# Shaping a nanobody interface on RuvC

Target sequence: MPRRRGPWCNSSRRSKIWTTSRVCIATRISLTSWLPSFRSSKVGERADVVILGVDASLRCTGLAVVQLRGSSLSAVHHEVVRNSSRLSHGECLLRLYRRLREVIGEHHPSAVVLESAFYRRNVRTAITLGEARGVVLAAAAESGVGVFEYSPREIKLAMVGSGAAHKSQVSYMVQGVLSLPSPPPEDAADAFAAAICHAHRLSAP

Starting nanobody: QVQLQESGGGLVQAGGSLRLSCAASGSISSFFLMTWYRQAPGKQREWVATMGNKGKLFYASSVEGRFTLSRDNAKNTVYLQMNSLKPEDTAVYYCNLFQGGKFYWGQGTQVTVSS

The target was RuvC, a crossover junction endodeoxyribonuclease from the PVC group of bacteria. Its mostly helical site had two regions. One ran from R153 to M173 and faced the nanobody's CDR1, CDR2 and nearby framework. The other, lined by L73, V177, I196 and H200, received CDR3. Residues are numbered sequentially along each chain, not by an antibody scheme.

All structures and effects on binding were computed rather than measured. Each variant was made from the best design so far, called the parent, and compared with it.

## 1. F31R and G101T

Predicted binding for the F31R/G101T variant was far weaker than for the parent. Binder F31 had rested against target M173 and G176, while binder G101 made backbone hydrogen bonds with target L73 and V177. The variant could not be placed reliably. A charge on a nonpolar patch or a branched side chain in a close-fitting turn could have been responsible.

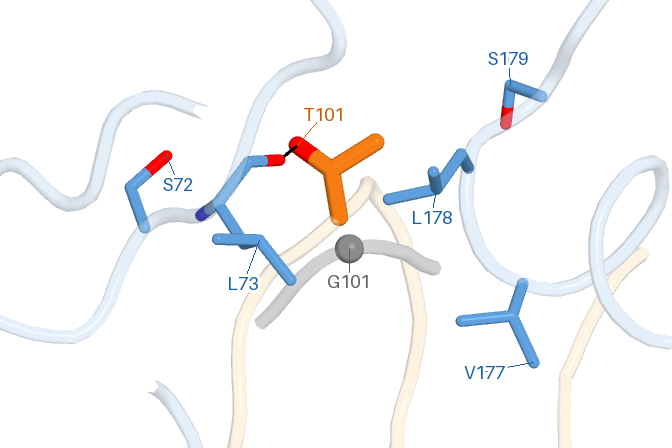
G101T beside target L73, V177 and L178, with the old side chain gray, the new one orange and target residues blue. Dashes in these pictures mark polar contacts in a single prediction; the text goes by what most predictions agree on, which may be fewer bonds.

## 2. F103S

F103S came out far weaker than the parent in modelled binding. Binder F103 had contacted target L68, S71, L73, A199, H200 and S203, and its backbone hydrogen-bonded to that of S71. With serine, no dependable complex emerged. Serine can offer the same backbone bond, so the loss of the large nonpolar ring was the likely cause.

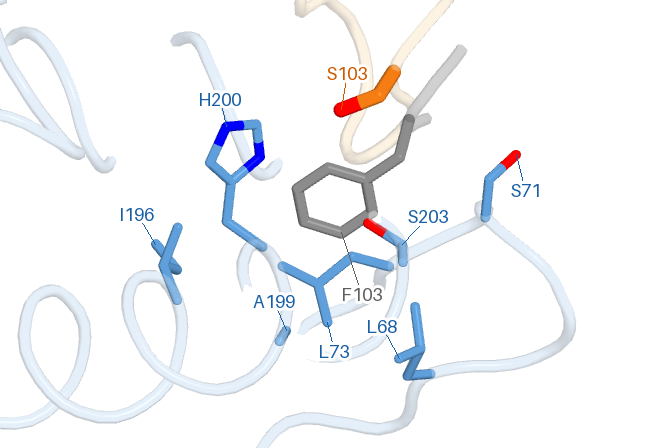
F103S among target L68, S71, L73, A199 and H200.

## 3. F31D and F98I

According to the structural model, F31D with F98I greatly decreased binding. Binder F31 had covered target M173 and G176, and binder F98 had lain against target V177, I196 and H200. The new arrangement was uncertain. Aspartate is costly to bury and isoleucine cannot reproduce a flat ring, so either swap may have hurt.

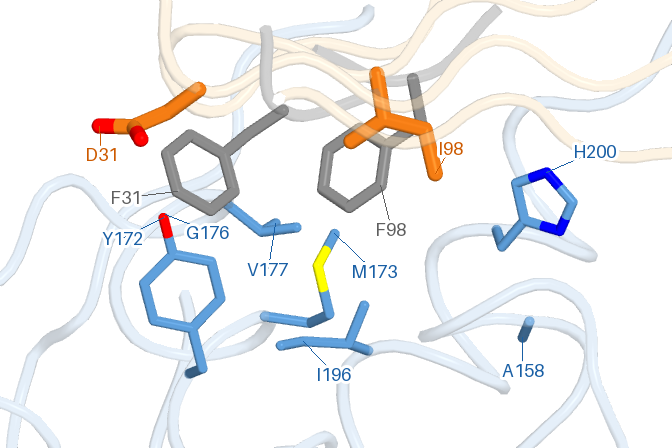
F98I and F31D with target M173, G176, V177, I196 and H200.

## 4. N53S and G101A

With N53S and G101A, the nanobody was expected to bind about as strongly as the parent, which was retained. Binder N53 had touched target M173, whereas serine found no steady partner. Binder A101 kept the backbone bonds to target L73 and V177. Apparently the asparagine contact was dispensable and the turn had room for a methyl group.

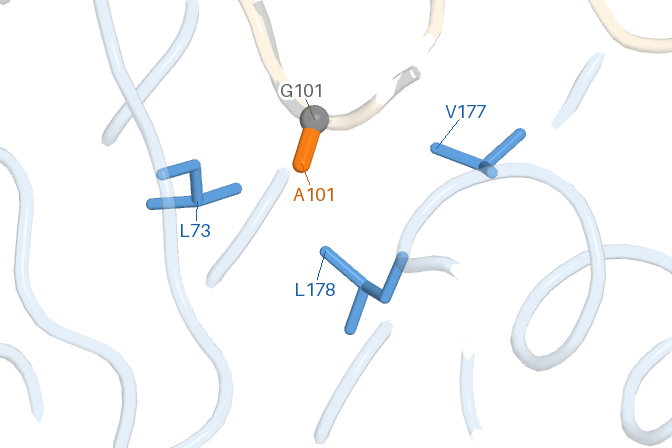
G101A next to target L73, V177 and L178.

## 5. F58V and F103S

Computed binding strength for the F58V/F103S variant was much lower than for the parent. Binder F58, in CDR2, had leaned on target V160 and G161, and binder F103 had filled the pocket between target L73 and H200. No trustworthy pose remained. F103S alone had already done similar damage, so little could be learned about valine at 58.

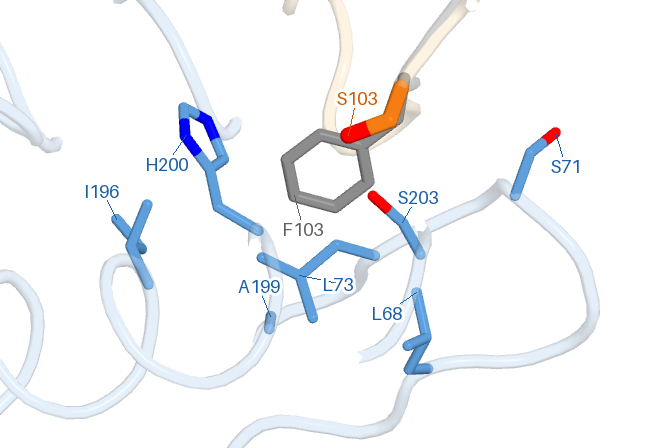
F103S near target L68, L73 and H200, with the variant laid onto the parent's pose.

## 6. F31Y and L33T

Against the parent, F31Y with L33T gave weaker predicted binding. In CDR1, F31 had met target M173 and G176, while L33 only grazed target L157, A158, M159 and G161. The variant's placement was unreliable. Both swaps brought hydroxyl groups toward a largely nonpolar surface, a plausible cost that could not be assigned to either one.

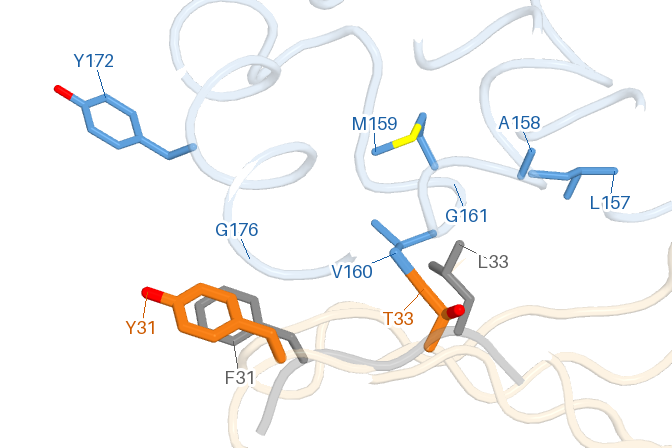
F31Y and L33T with target L157, M159, Y172 and G176.

## 7. G52L

In the model, G52L greatly increased binding, and this variant became the parent. Binder G52, in CDR2, had made no lasting contact, and leucine only brushed target V160 and M173. However, the whole pose shifted: binder L33 gained packing against target V177, binder T35 against target H200, and binder W47 against target K156. The benefit probably came more from reseating the nanobody than from the leucine's own light contacts.

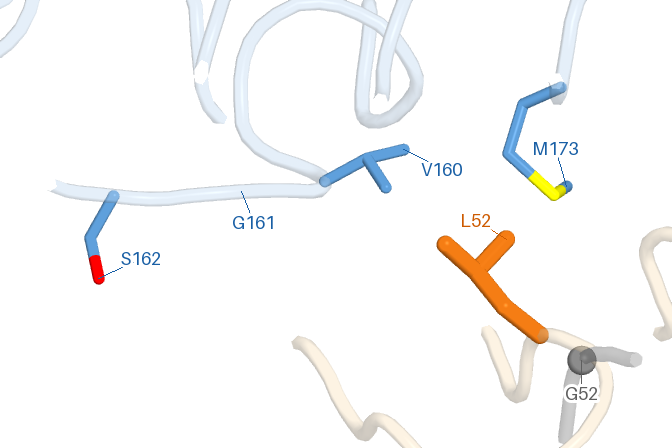
G52L beside target V160, G161, S162 and M173.

## 8. F98Q and G101P

Carrying F98Q and G101P, the nanobody was predicted to bind far less strongly. In the new parent, F98 sat among target L73, V177, L178 and I196, and G101 still bonded to the backbone of target L73 and V177. No convincing complex was found for the variant. Glutamine is polar, and proline lacks a backbone amide hydrogen, so either could have unsettled CDR3.

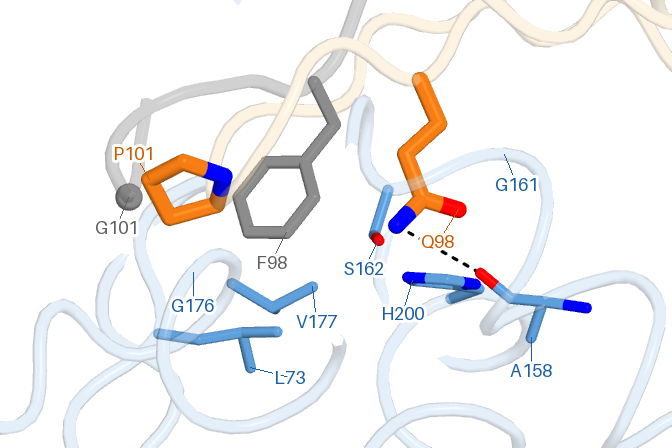
F98Q and G101P with target L73, G176, V177 and H200.

## 9. L33G and F98H

Modelled binding for the L33G/F98H variant fell far below the parent's. Binder L33 had packed against target L157 and V177, and binder F98 against the nonpolar cluster around target I196. The variant had no well-defined pose. Removing one hydrophobic side chain and making another more polar may both have contributed.

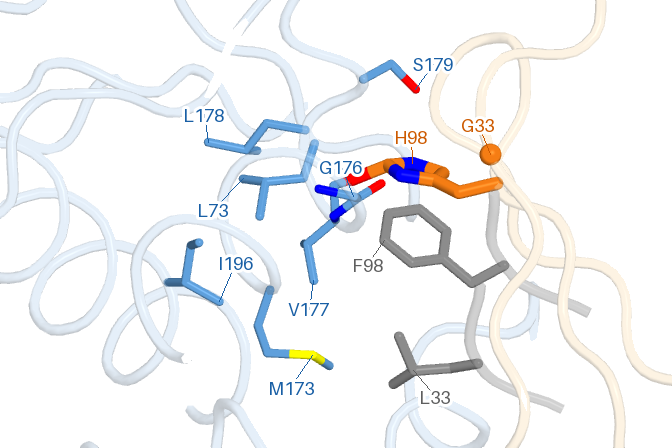
F98H and L33G with target L73, M173, V177, L178 and I196.

## 10. F58G and G100R

F58G with G100R was stronger than the parent in computed binding, and both swaps were carried forward. Binder F58 had lain on target K156 and M159, whereas glycine only skimmed target L157, G161 and S162. Binder R100, in CDR3, kept the backbone bond that glycine had made to target V177.

Elsewhere, binder L33 traded target L157 and V177 for M159 and M173, binder W47 gained target L157, and binder T35 lost target H200. Removing the ring may have let its neighbours settle differently, but the contacts did not clearly explain the gain, and neither swap was tested alone.

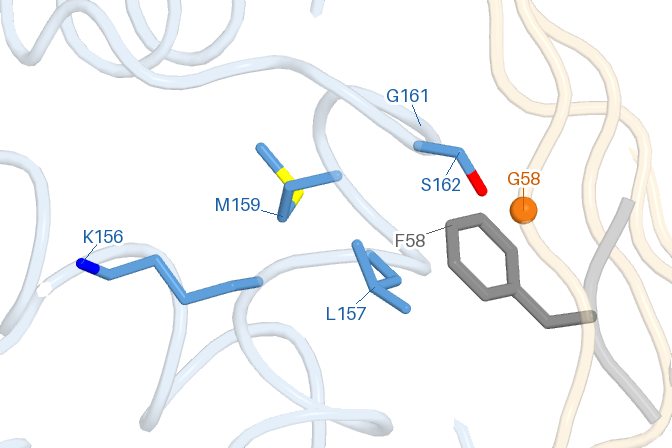
F58G beside target K156, L157, M159, G161 and S162.

## 11. F98H

According to the model, F98H sharply decreased binding. Binder F98 had nestled against target L73, V177, L178 and I196, and with histidine the nanobody could not be positioned with confidence. This single swap suggested that an aromatic ring was not enough: histidine was probably too small or too polar for these aliphatic neighbours.

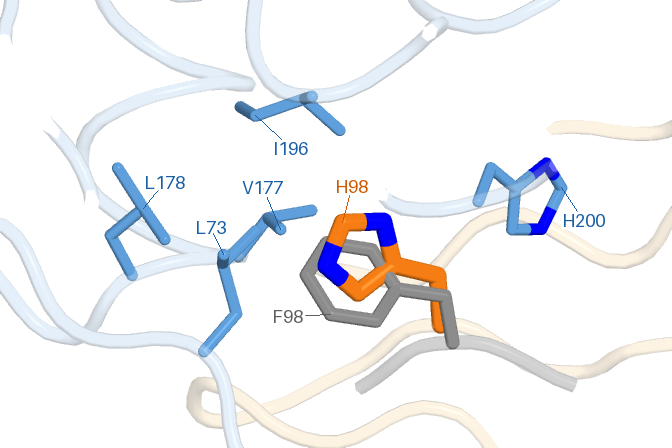
F98H among target L73, V177, L178, I196 and H200.

## 12. Y59H and F103N

After Y59H and F103N, the nanobody was expected to bind much less strongly. Binder Y59, in CDR2, had hydrogen-bonded through its backbone to target R153, and binder F103 had occupied the pocket by target L73 and H200. No reliable pose resulted. Histidine retains the same backbone, so asparagine at 103 was the likelier cause, echoing serine there.

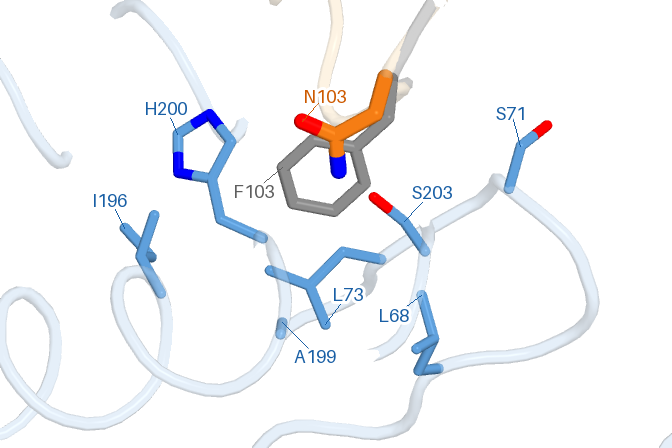
F103N near target L68, L73 and H200, with the variant superimposed on the parent's pose.

## 13. F103W

Predicted binding strength for F103W was far lower than for the parent. Tryptophan kept the backbone bond to target S71 and most of the pocket contacts, losing target L68 and reaching I196. Across the interface, however, binder W47 lost target R153 and A158, and binder T50 also lost A158. The larger ring may have fitted only by levering the other side of the nanobody away.

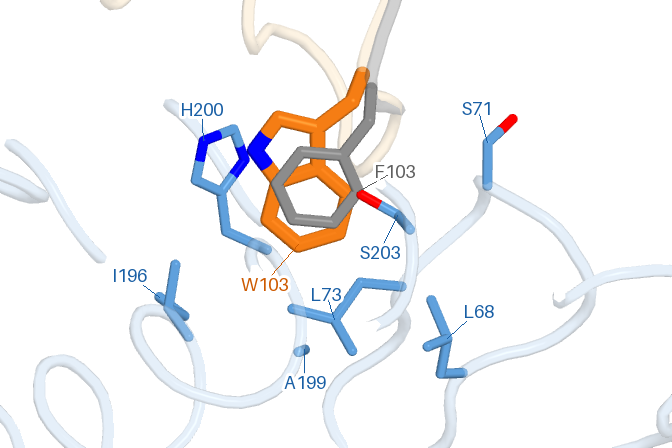
F103W among target L68, S71, L73, I196 and H200.

## 14. K56L

Compared with the parent, K56L was weaker in modelled binding. Binder K56, in CDR2, had lightly touched target V160 and Q169, and leucine did likewise while also grazing A158. Binder L52 gained target A158, but binder W47 and T50 lost it, and binder L33 lost target M173. Leucine seemed to add too little to offset the disturbed packing.

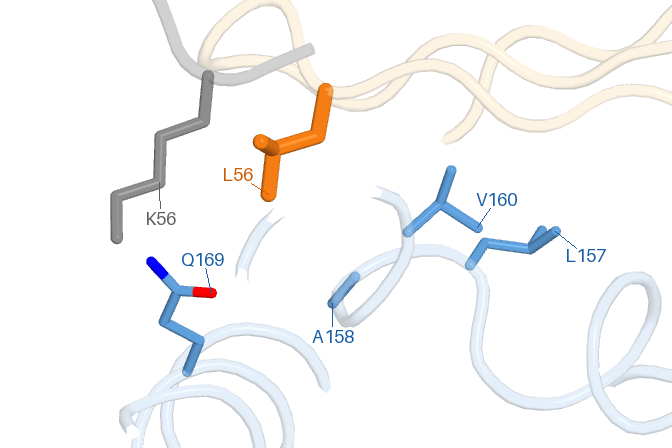
K56L beside target L157, A158, V160 and Q169.

## 15. F31I and K56R

The structural model indicated that F31I with K56R increased binding, and this variant became the parent. Binder F31 had by now packed only against target G176, whereas isoleucine reached M173 as well. At binder position 56, lysine's glancing contacts gave way to hydrogen bonds from arginine to the backbone of target V160 and S162. Isoleucine suits a methionine neighbour, and arginine's guanidinium suits exposed loop carbonyls, so either or both may have helped.

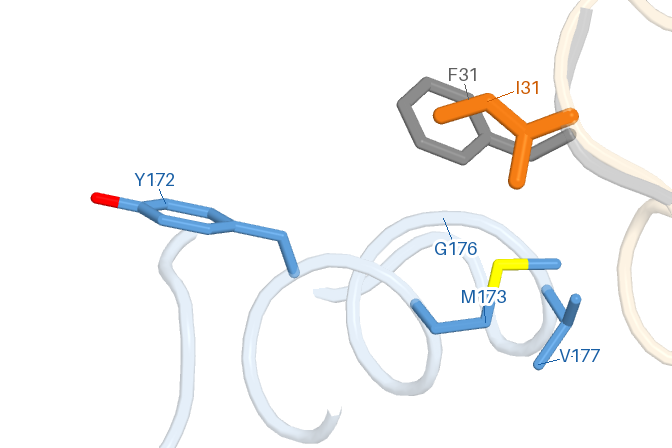
F31I beside target Y172, M173, G176 and V177.

## 16. F98Y

With F98Y, the nanobody was predicted to bind far less strongly. Binder F98 had remained against target L73, V177, L178 and I196, and the tyrosine variant yielded no credible placement. Only a hydroxyl had been added, which suggested that the cluster lacked either room or a hydrogen-bond partner for it.

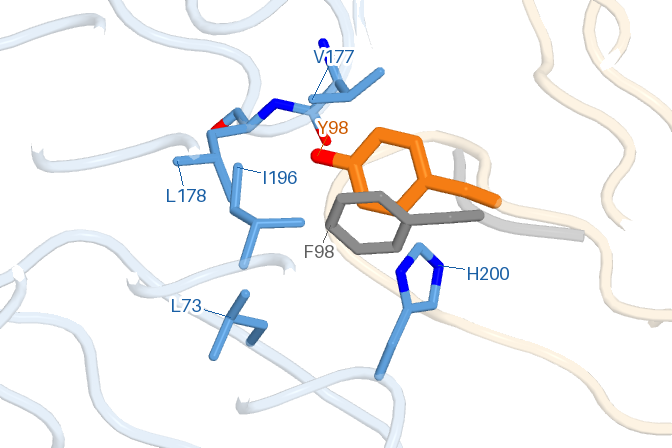
F98Y near target L73, V177, L178 and I196, with the variant laid onto the parent's pose.

## 17. F32V and L57F

Computed binding for the F32V/L57F variant was weaker than for the parent. Binder F32, in CDR1, had brushed target M173 and V177, and the backbone of binder L57, in CDR2, had hydrogen-bonded to target S162. Neither replacement held a steady contact. Binder R56 also lost its bond to target V160, while binder W47 and L52 lost target A158 and M159, respectively. CDR2 appeared to have loosened, though either swap could have caused that.

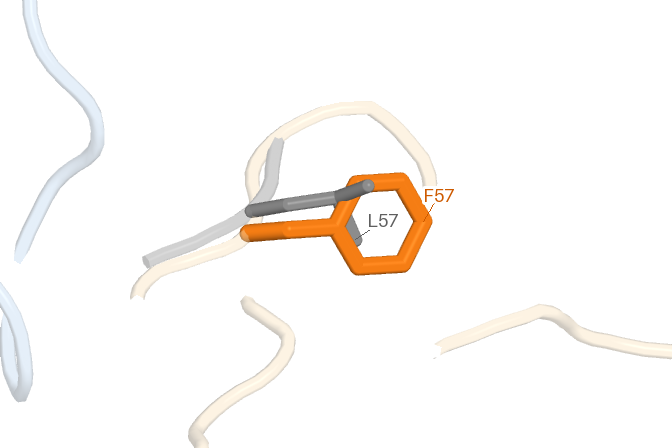
L57F, with no target residue close enough to be drawn.

## The final design and what the target wanted

The best design was variant 15, which carried F31I, G52L, K56R, F58G and G100R. Its interface was modelled with confidence, and its predicted binding was far stronger than that of the starting nanobody.

Final sequence: QVQLQESGGGLVQAGGSLRLSCAASGSISSIFLMTWYRQAPGKQREWVATMLNKGRLGYASSVEGRFTLSRDNAKNTVYLQMNSLKPEDTAVYYCNLFQRGKFYWGQGTQVTVSS

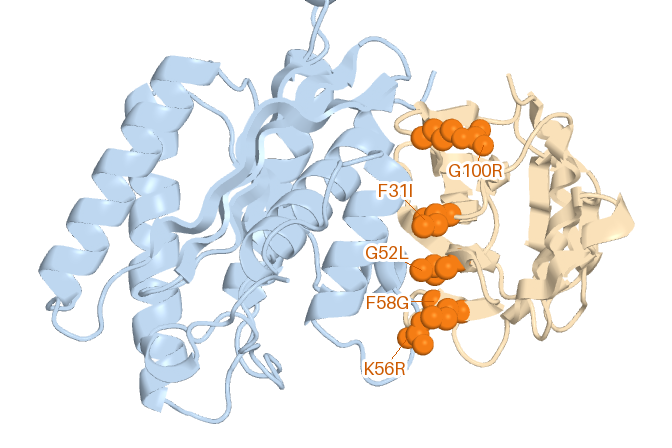
The final complex, with the target pale blue, the binder pale orange and side chains that differ from the start as orange spheres.

The predictions favored two phenylalanine anchors in CDR3: F98 against target L73, V177, L178 and I196, and F103 in the adjoining pocket by target L68, A199 and H200. Between them, binder positions 100 and 101 bonded to the target backbone, with glycine or alanine acceptable at 101. Framework residues Y37, W47, E64 and W105 added contacts but were never varied.

On the other side, the predictions favored leucine at binder position 52, the only gain traced to a single swap. They also supported nonpolar side chains at 31 and 33 near target M173, and R56 and L57 bonding to the target's V160 to S162 stretch. That evidence came from paired swaps, as did the support for binder G58 and R100.

The changes to avoid, by these predictions, were polar or resized side chains at binder positions 98 and 103, even close aromatic relatives, and leucine at 56. Charged or polar residues at 31, smaller ones at 33, and threonine or proline at 101 were also suspect, although none was tested alone.